Designing a minibinder for a Ruminococcus phage tail protein

How can two helices cover a surface that mixes oily side chains, charges and exposed backbone? This site on a Ruminococcus phage tail protein offers all three across its strands and loops, and a binder must bury nonpolar surface without stranding polar groups.

Target: MTIQGLSFISKILSENEIPYSFGEWSGEIGYPYFVGDYTETEPLYEYAETEDTFMLTGTSRVSDAVLDLEKYKAKIRQLFPPEGLTECFPDGCAIAVMYSDSSYIPTGTDDLRRIQINLKIKEWRVK

Starting binder: MSKEEKIEDRFEKFIQLIIAVTKDFYKEAIQIIKENGGKIDPKKIKKLKIQFVFILLGFLQSFKKQIIEILESQ

Nothing here is measured in a laboratory: the structures are computed, and each outcome reflects a model's assessment of the interface. Each mutant is built on and compared with the running best, initially the starting binder. Target residues are marked as such; all others are the binder's.

Problem 1. Val21 touches target Trp124, Phe54 target Glu83, and Ile55 target Ala96 and Trp124. What does V21I+F54R+I55V do?

Solution. It is predicted to destabilize the complex greatly. Ile21 and Arg54 keep the same partners, while Val55 shifts to target Thr86. Poorer packing may contribute, but no single cause is isolated.

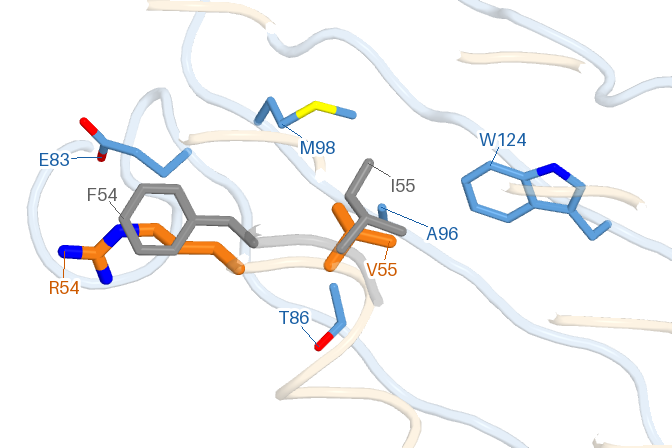
I55V and F54R near target Glu83, Thr86 and Trp124, with old side chains gray, new ones orange and target residues blue. The close-ups each come from a single predicted structure, whose polar contacts are dashed; the discussion ignores those that don't recur across predictions.

Problem 2. Leu17 contacts target Cys88, Ala94 and Trp124, Val21 shares that tryptophan, and Gln51 grazes target Met98 and Lys122. How does L17A+V21I+Q51M fare?

Solution. Strong destabilization is predicted, with no reliable binding geometry. Alanine probably leaves a hollow where leucine sat.

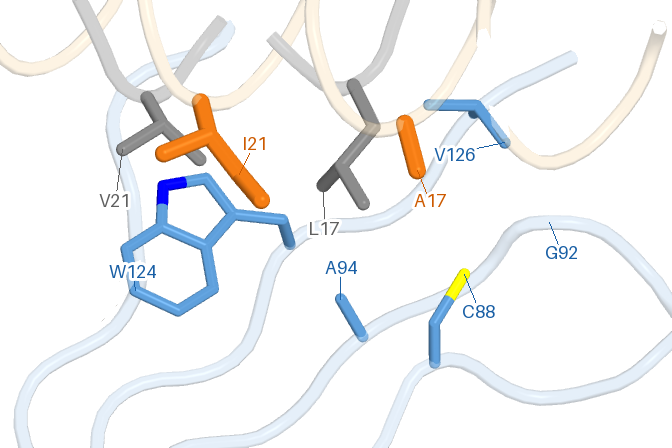
L17A and V21I near target Cys88, Ala94 and Trp124.

Problem 3. Lys13 rests against target Asp91 and Gly92, and Ile55 against target Ala96 and Trp124. What about K13R+I55V?

Solution. Predicted stability is essentially unchanged. Arg13 hydrogen-bonds to the backbone of target Pro90 and Asp91, and Val55 again moves to target Thr86. Either valine is tolerated or the new bonds compensate.

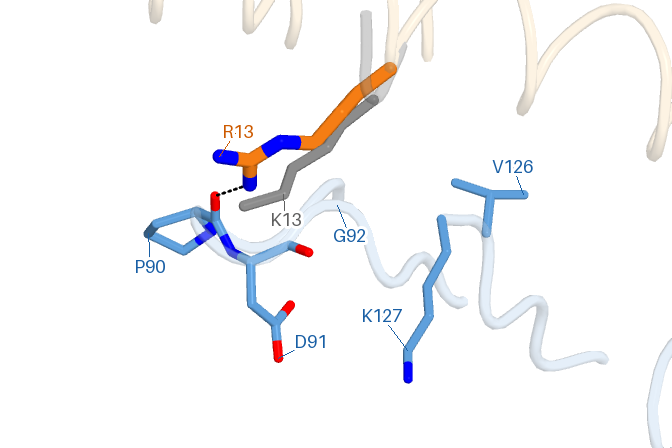
K13R near target Pro90, Asp91 and Gly92.

Problem 4. Leu17 and Phe59, from different helices, both touch target Ala94 and Trp124; Glu28 forms a salt bridge with target Lys122. What follows from L17N+E28Q+F59L?

Solution. The mutant is predicted to destabilize the complex. Asn17 bonds to the backbone of target Gly92, Gln28 loses the bridge, and Leu59 touches only target Thr86. Lost nonpolar contact at 17 and lost charge at 28 are plausible causes.

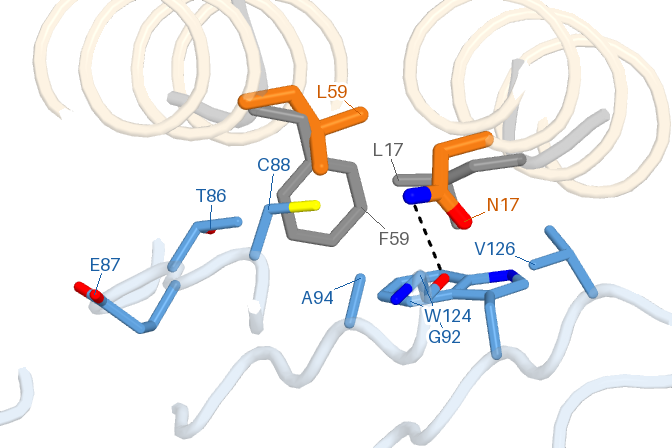
F59L and L17N near target Thr86, Gly92 and Trp124.

Problem 5. Ala20 skims target Trp124, Gln51 skims target Met98 and Lys122, and Ile55 covers target Ala96 and Trp124. What does A20Q+Q51K+I55K do?

Solution. The modelled complex is destabilized. Gln20 and Lys51 make only glancing contact, and Lys55 loses target Ala96. The added lysines may be unwelcome near target Lys120 and Lys122.

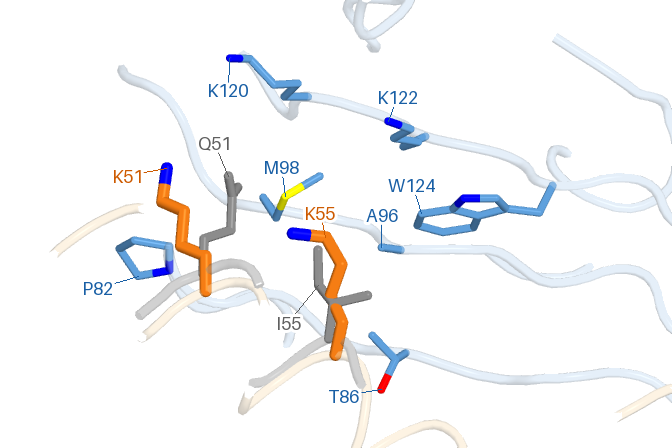
I55K and Q51K near target Ala96, Lys120 and Lys122.

Problem 6. Ala20 hardly reaches target Trp124, and Ile68 has no lasting target contact. How does A20K+I68L compare?

Solution. Computed stability stays about level. Lys20 lies against target Arg125 and bonds to its backbone, while Leu68 remains uninvolved. The added contact brings no evident benefit.

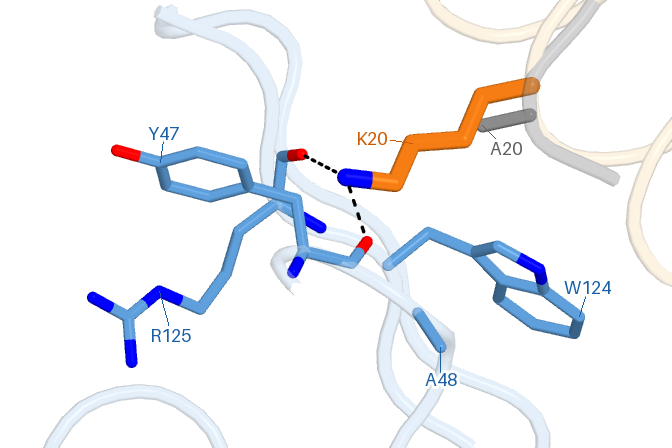
A20K near target Trp124 and Arg125.

Problem 7. Lys13 meets target Asp91 and Gly92, and Lys27 meets target Tyr45. What happens with K13Y+K27R?

Solution. No appreciable change is predicted. Tyr13 touches target Gly92 and Val126 and bonds to the backbone of target Cys93; Arg27 stays on target Tyr45. Losses elsewhere, including Ser62's backbone bond to target Cys88, may offset the gains.

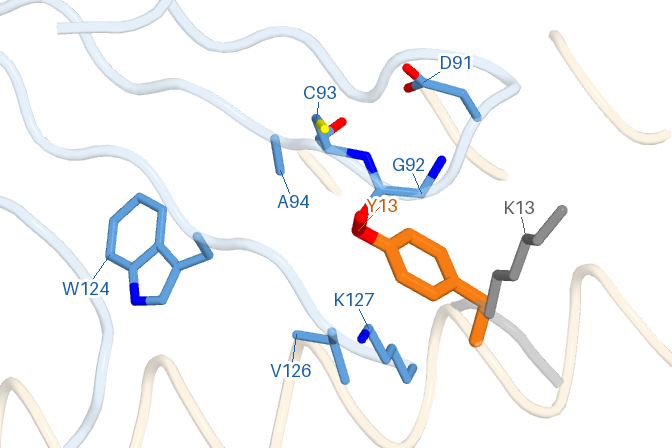
K13Y near target Gly92, Cys93 and Val126.

Problem 8. Glu28 pairs with target Lys122, Phe54 touches target Glu83, and Gln66 bonds to the backbone of target Cys88. What about E28Q+F54M+Q66Y?

Solution. These mutations are predicted to destabilize the complex severely. Met54 and Tyr66 preserve the old contacts, and Tyr66 adds target Pro90. The salt bridge disappears, however, as does Asp24's hydrogen bond to target Trp124, which may explain part of the loss.

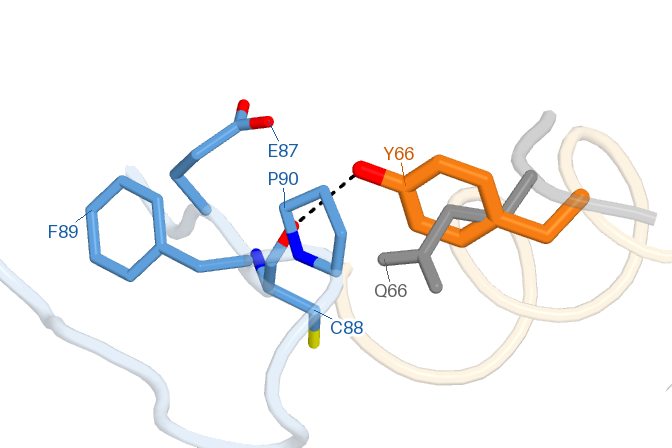
Q66Y near target Cys88 and Pro90.

Problem 9. With Phe54 on target Glu83 and Gln66 bonded to target Cys88, what does F54L+Q66D do?

Solution. Destabilization is predicted. Leu54 keeps its partner, but Asp66 disengages and Leu17 loses target Trp124. Aspartate is probably too short and too strongly hydrated for this spot.

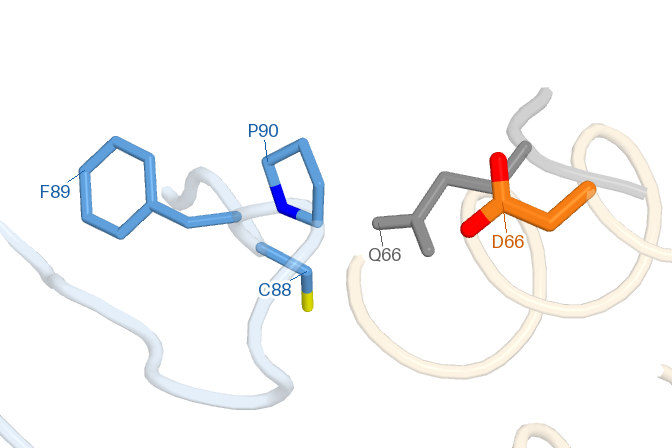
Q66D near target Cys88, Phe89 and Pro90.

Problem 10. Glu28 lies between target Glu49 and Lys122, and Phe59 spans strands bearing target Thr86, Ala94 and Trp124. How does E28R+F59Y fare?

Solution. The prediction is major destabilization, and the binder cannot be placed reliably. Arginine may repel target Lys122, and tyrosine may bury an unpaired hydroxyl.

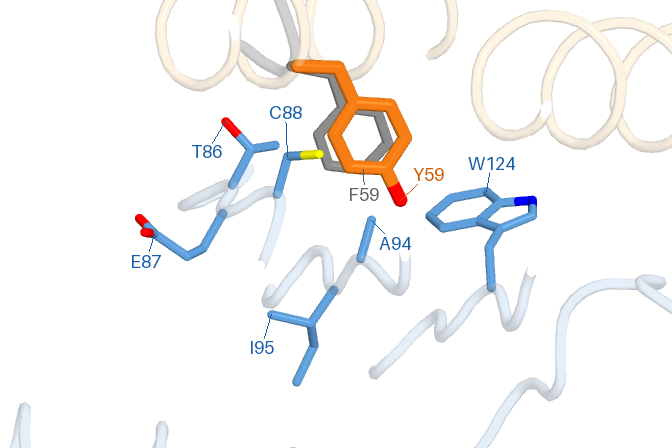
F59Y overlaid on the earlier pose, near target Thr86, Ala94 and Trp124.

Problem 11. Arg10 lies against target Pro90 and bonds to its backbone, while Glu28 pairs with target Lys122. What follows from R10K+E28L?

Solution. The pair is expected to destabilize the complex. Lys10 keeps only the hydrogen bond, and Leu28 merely brushes target Leu44 and Lys122. The missing salt bridge is again a suspect.

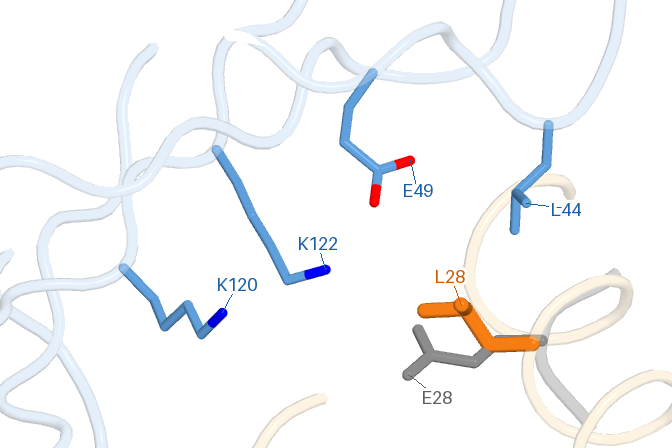
E28L near target Leu44 and Lys122.

Problem 12. Leu17 and Phe59 converge on target Ala94 and Trp124. What does L17N+F59P do?

Solution. It is predicted to destabilize the complex sharply, leaving the geometry uncertain. Proline likely disrupts the second helix, while asparagine brings polarity to an oily patch.

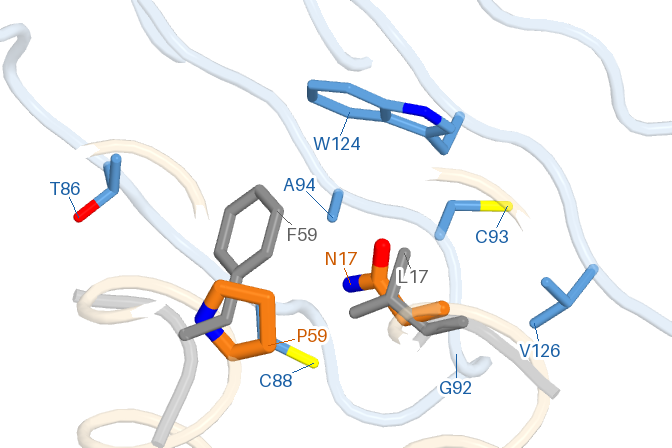
L17N and F59P overlaid on the earlier pose, near target Ala94 and Trp124.

Problem 13. Asp24 hydrogen-bonds to target Trp124 and the backbone of target Glu49; Ile55 and Phe59 touch the same tryptophan. What about D24V+I55K+F59I?

Solution. A large destabilization is computed, with no dependable placement. Valine cannot make those side-chain bonds, and lysine puts charge on nonpolar surface; either could contribute.

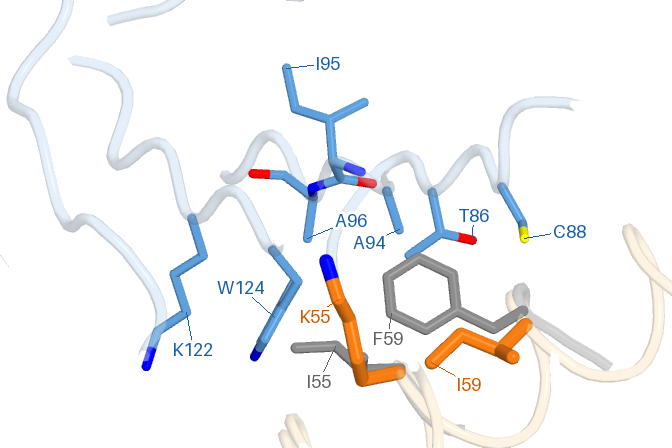
F59I and I55K overlaid on the earlier pose, near target Ala96 and Trp124.

Problem 14. Ala20 grazes target Trp124, and Gln66 bonds to the backbone of target Cys88. How does A20L+Q66M fare?

Solution. It is predicted to stabilize the complex and becomes the running best. Leu20 reaches target Val126, Met66 lies along target Cys88, Phe89 and Pro90, and Phe14 replaces Leu17 against target Cys88. Wider nonpolar coverage probably outweighs the lost hydrogen bond, though neither mutation is tested alone.

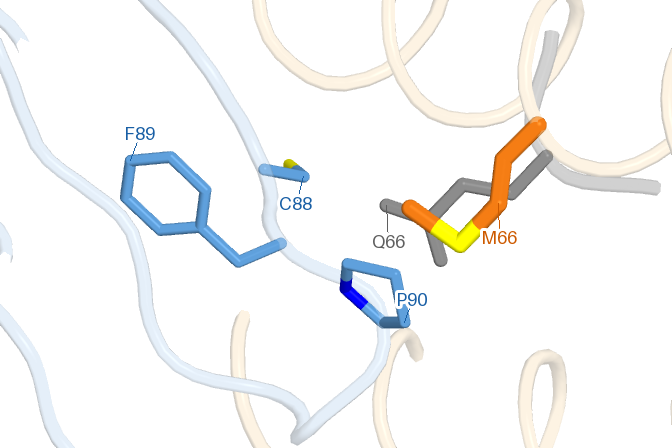
Q66M near target Cys88, Phe89 and Pro90.

Problem 15. Glu4 has no lasting target contact, Gln51 brushes target Met98, and Phe59 spreads across target Thr86, Ala94, Trp124 and their neighbours. What does E4K+Q51E+F59L do?

Solution. Stabilization is predicted, and all three mutations join the running best. Glu51 contacts target Met98 and forms salt bridges with target Lys120 and Lys122. Lys4 stays uninvolved, and Leu59 retains only target Thr86. Charge pairing is the likeliest explanation, but is not isolated.

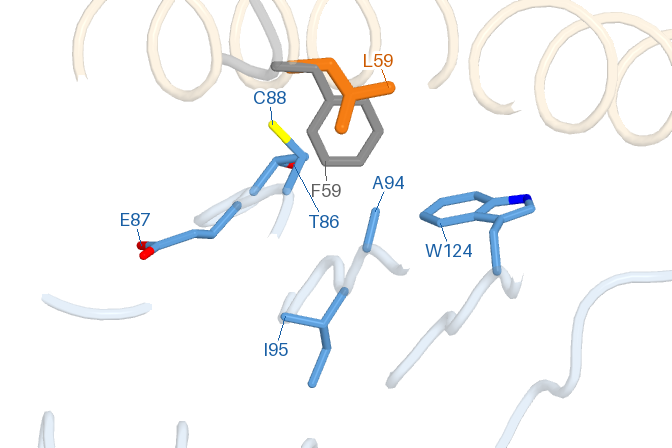
F59L near target Thr86, Ala94 and Trp124.

Problem 16. Asp9 skims target Pro90, and Phe54 rests on target Glu83. What happens with D9E+F54S?

Solution. Modelled stability hardly moves, so the running best stands. Glu9 makes no steady contact, while Ser54 touches target Glu83 and bonds to its backbone. An aromatic ring seems dispensable here.

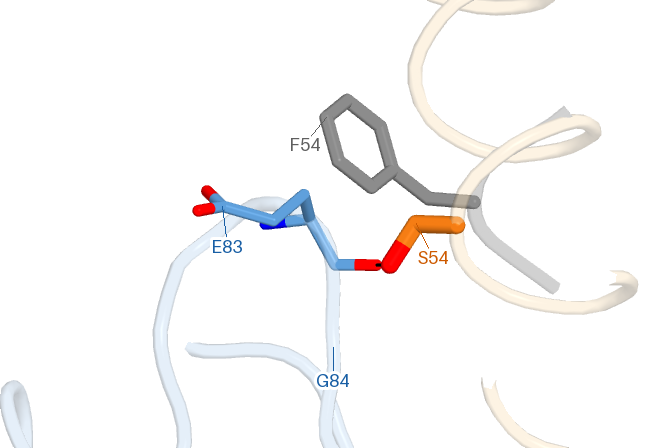
F54S near target Glu83 and Gly84.

Problem 17. Phe14 touches target Cys88, Leu20 touches target Val126, and Glu51 bridges target Lys120 and Lys122. What about F14D+L20F+E51T?

Solution. The mutant is predicted to destabilize the complex greatly, with no trustworthy pose. Replacing a nonpolar contact with aspartate and removing the salt bridges probably both cost stability; Phe20's part is unclear.

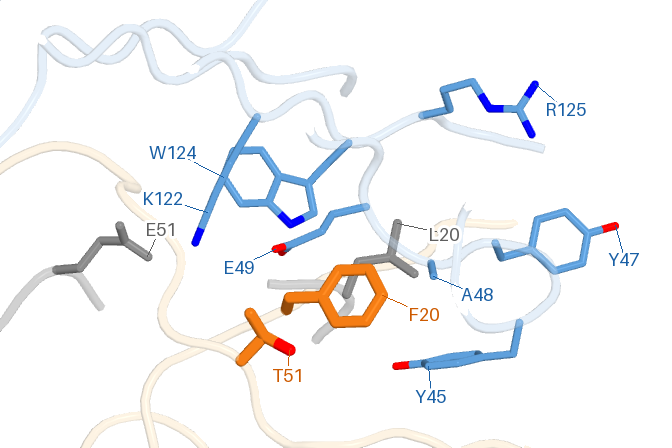
L20F and E51T overlaid on the earlier pose, near target Tyr47, Lys122 and Trp124.

The best design overall is mutant 15, carrying E4K+A20L+Q51E+F59L+Q66M, and its complex is predicted to be far more stable than the starting one.

Final binder: MSKKEKIEDRFEKFIQLIILVTKDFYKEAIQIIKENGGKIDPKKIKKLKIEFVFILLGLLQSFKKMIIEILESQ

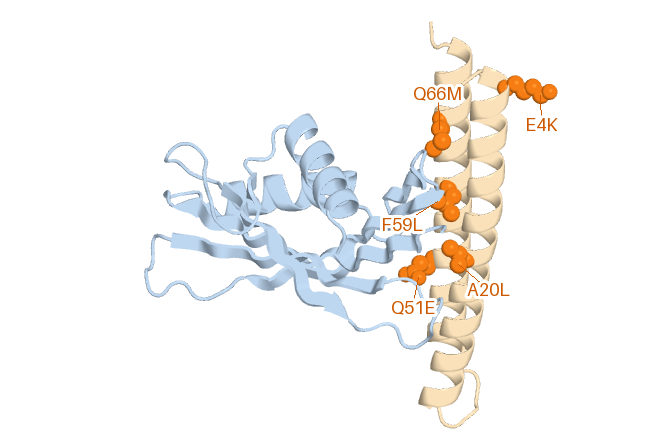
The final complex, with the target pale blue, the binder pale orange and side chains that differ from the start as orange spheres.

The predictions favor nonpolar Leu17, Val21 and Ile55 around target Trp124, with Asp24 hydrogen-bonding to it. They favor extending that cover with Leu20 on target Val126 and with Phe14 and Met66 around target Cys88, and placing glutamates at 28 and 51 opposite the target's lysines. Position 59 accommodates leucine or phenylalanine, and positions 13 and 27 appear tolerant.

Since mutations come in groups, the cautions are inferences: avoid small or polar residues at 17, lysine at 51 or 55, aspartate at 14 or 66, proline at 59, and loss of the acids at 24, 28 and 51.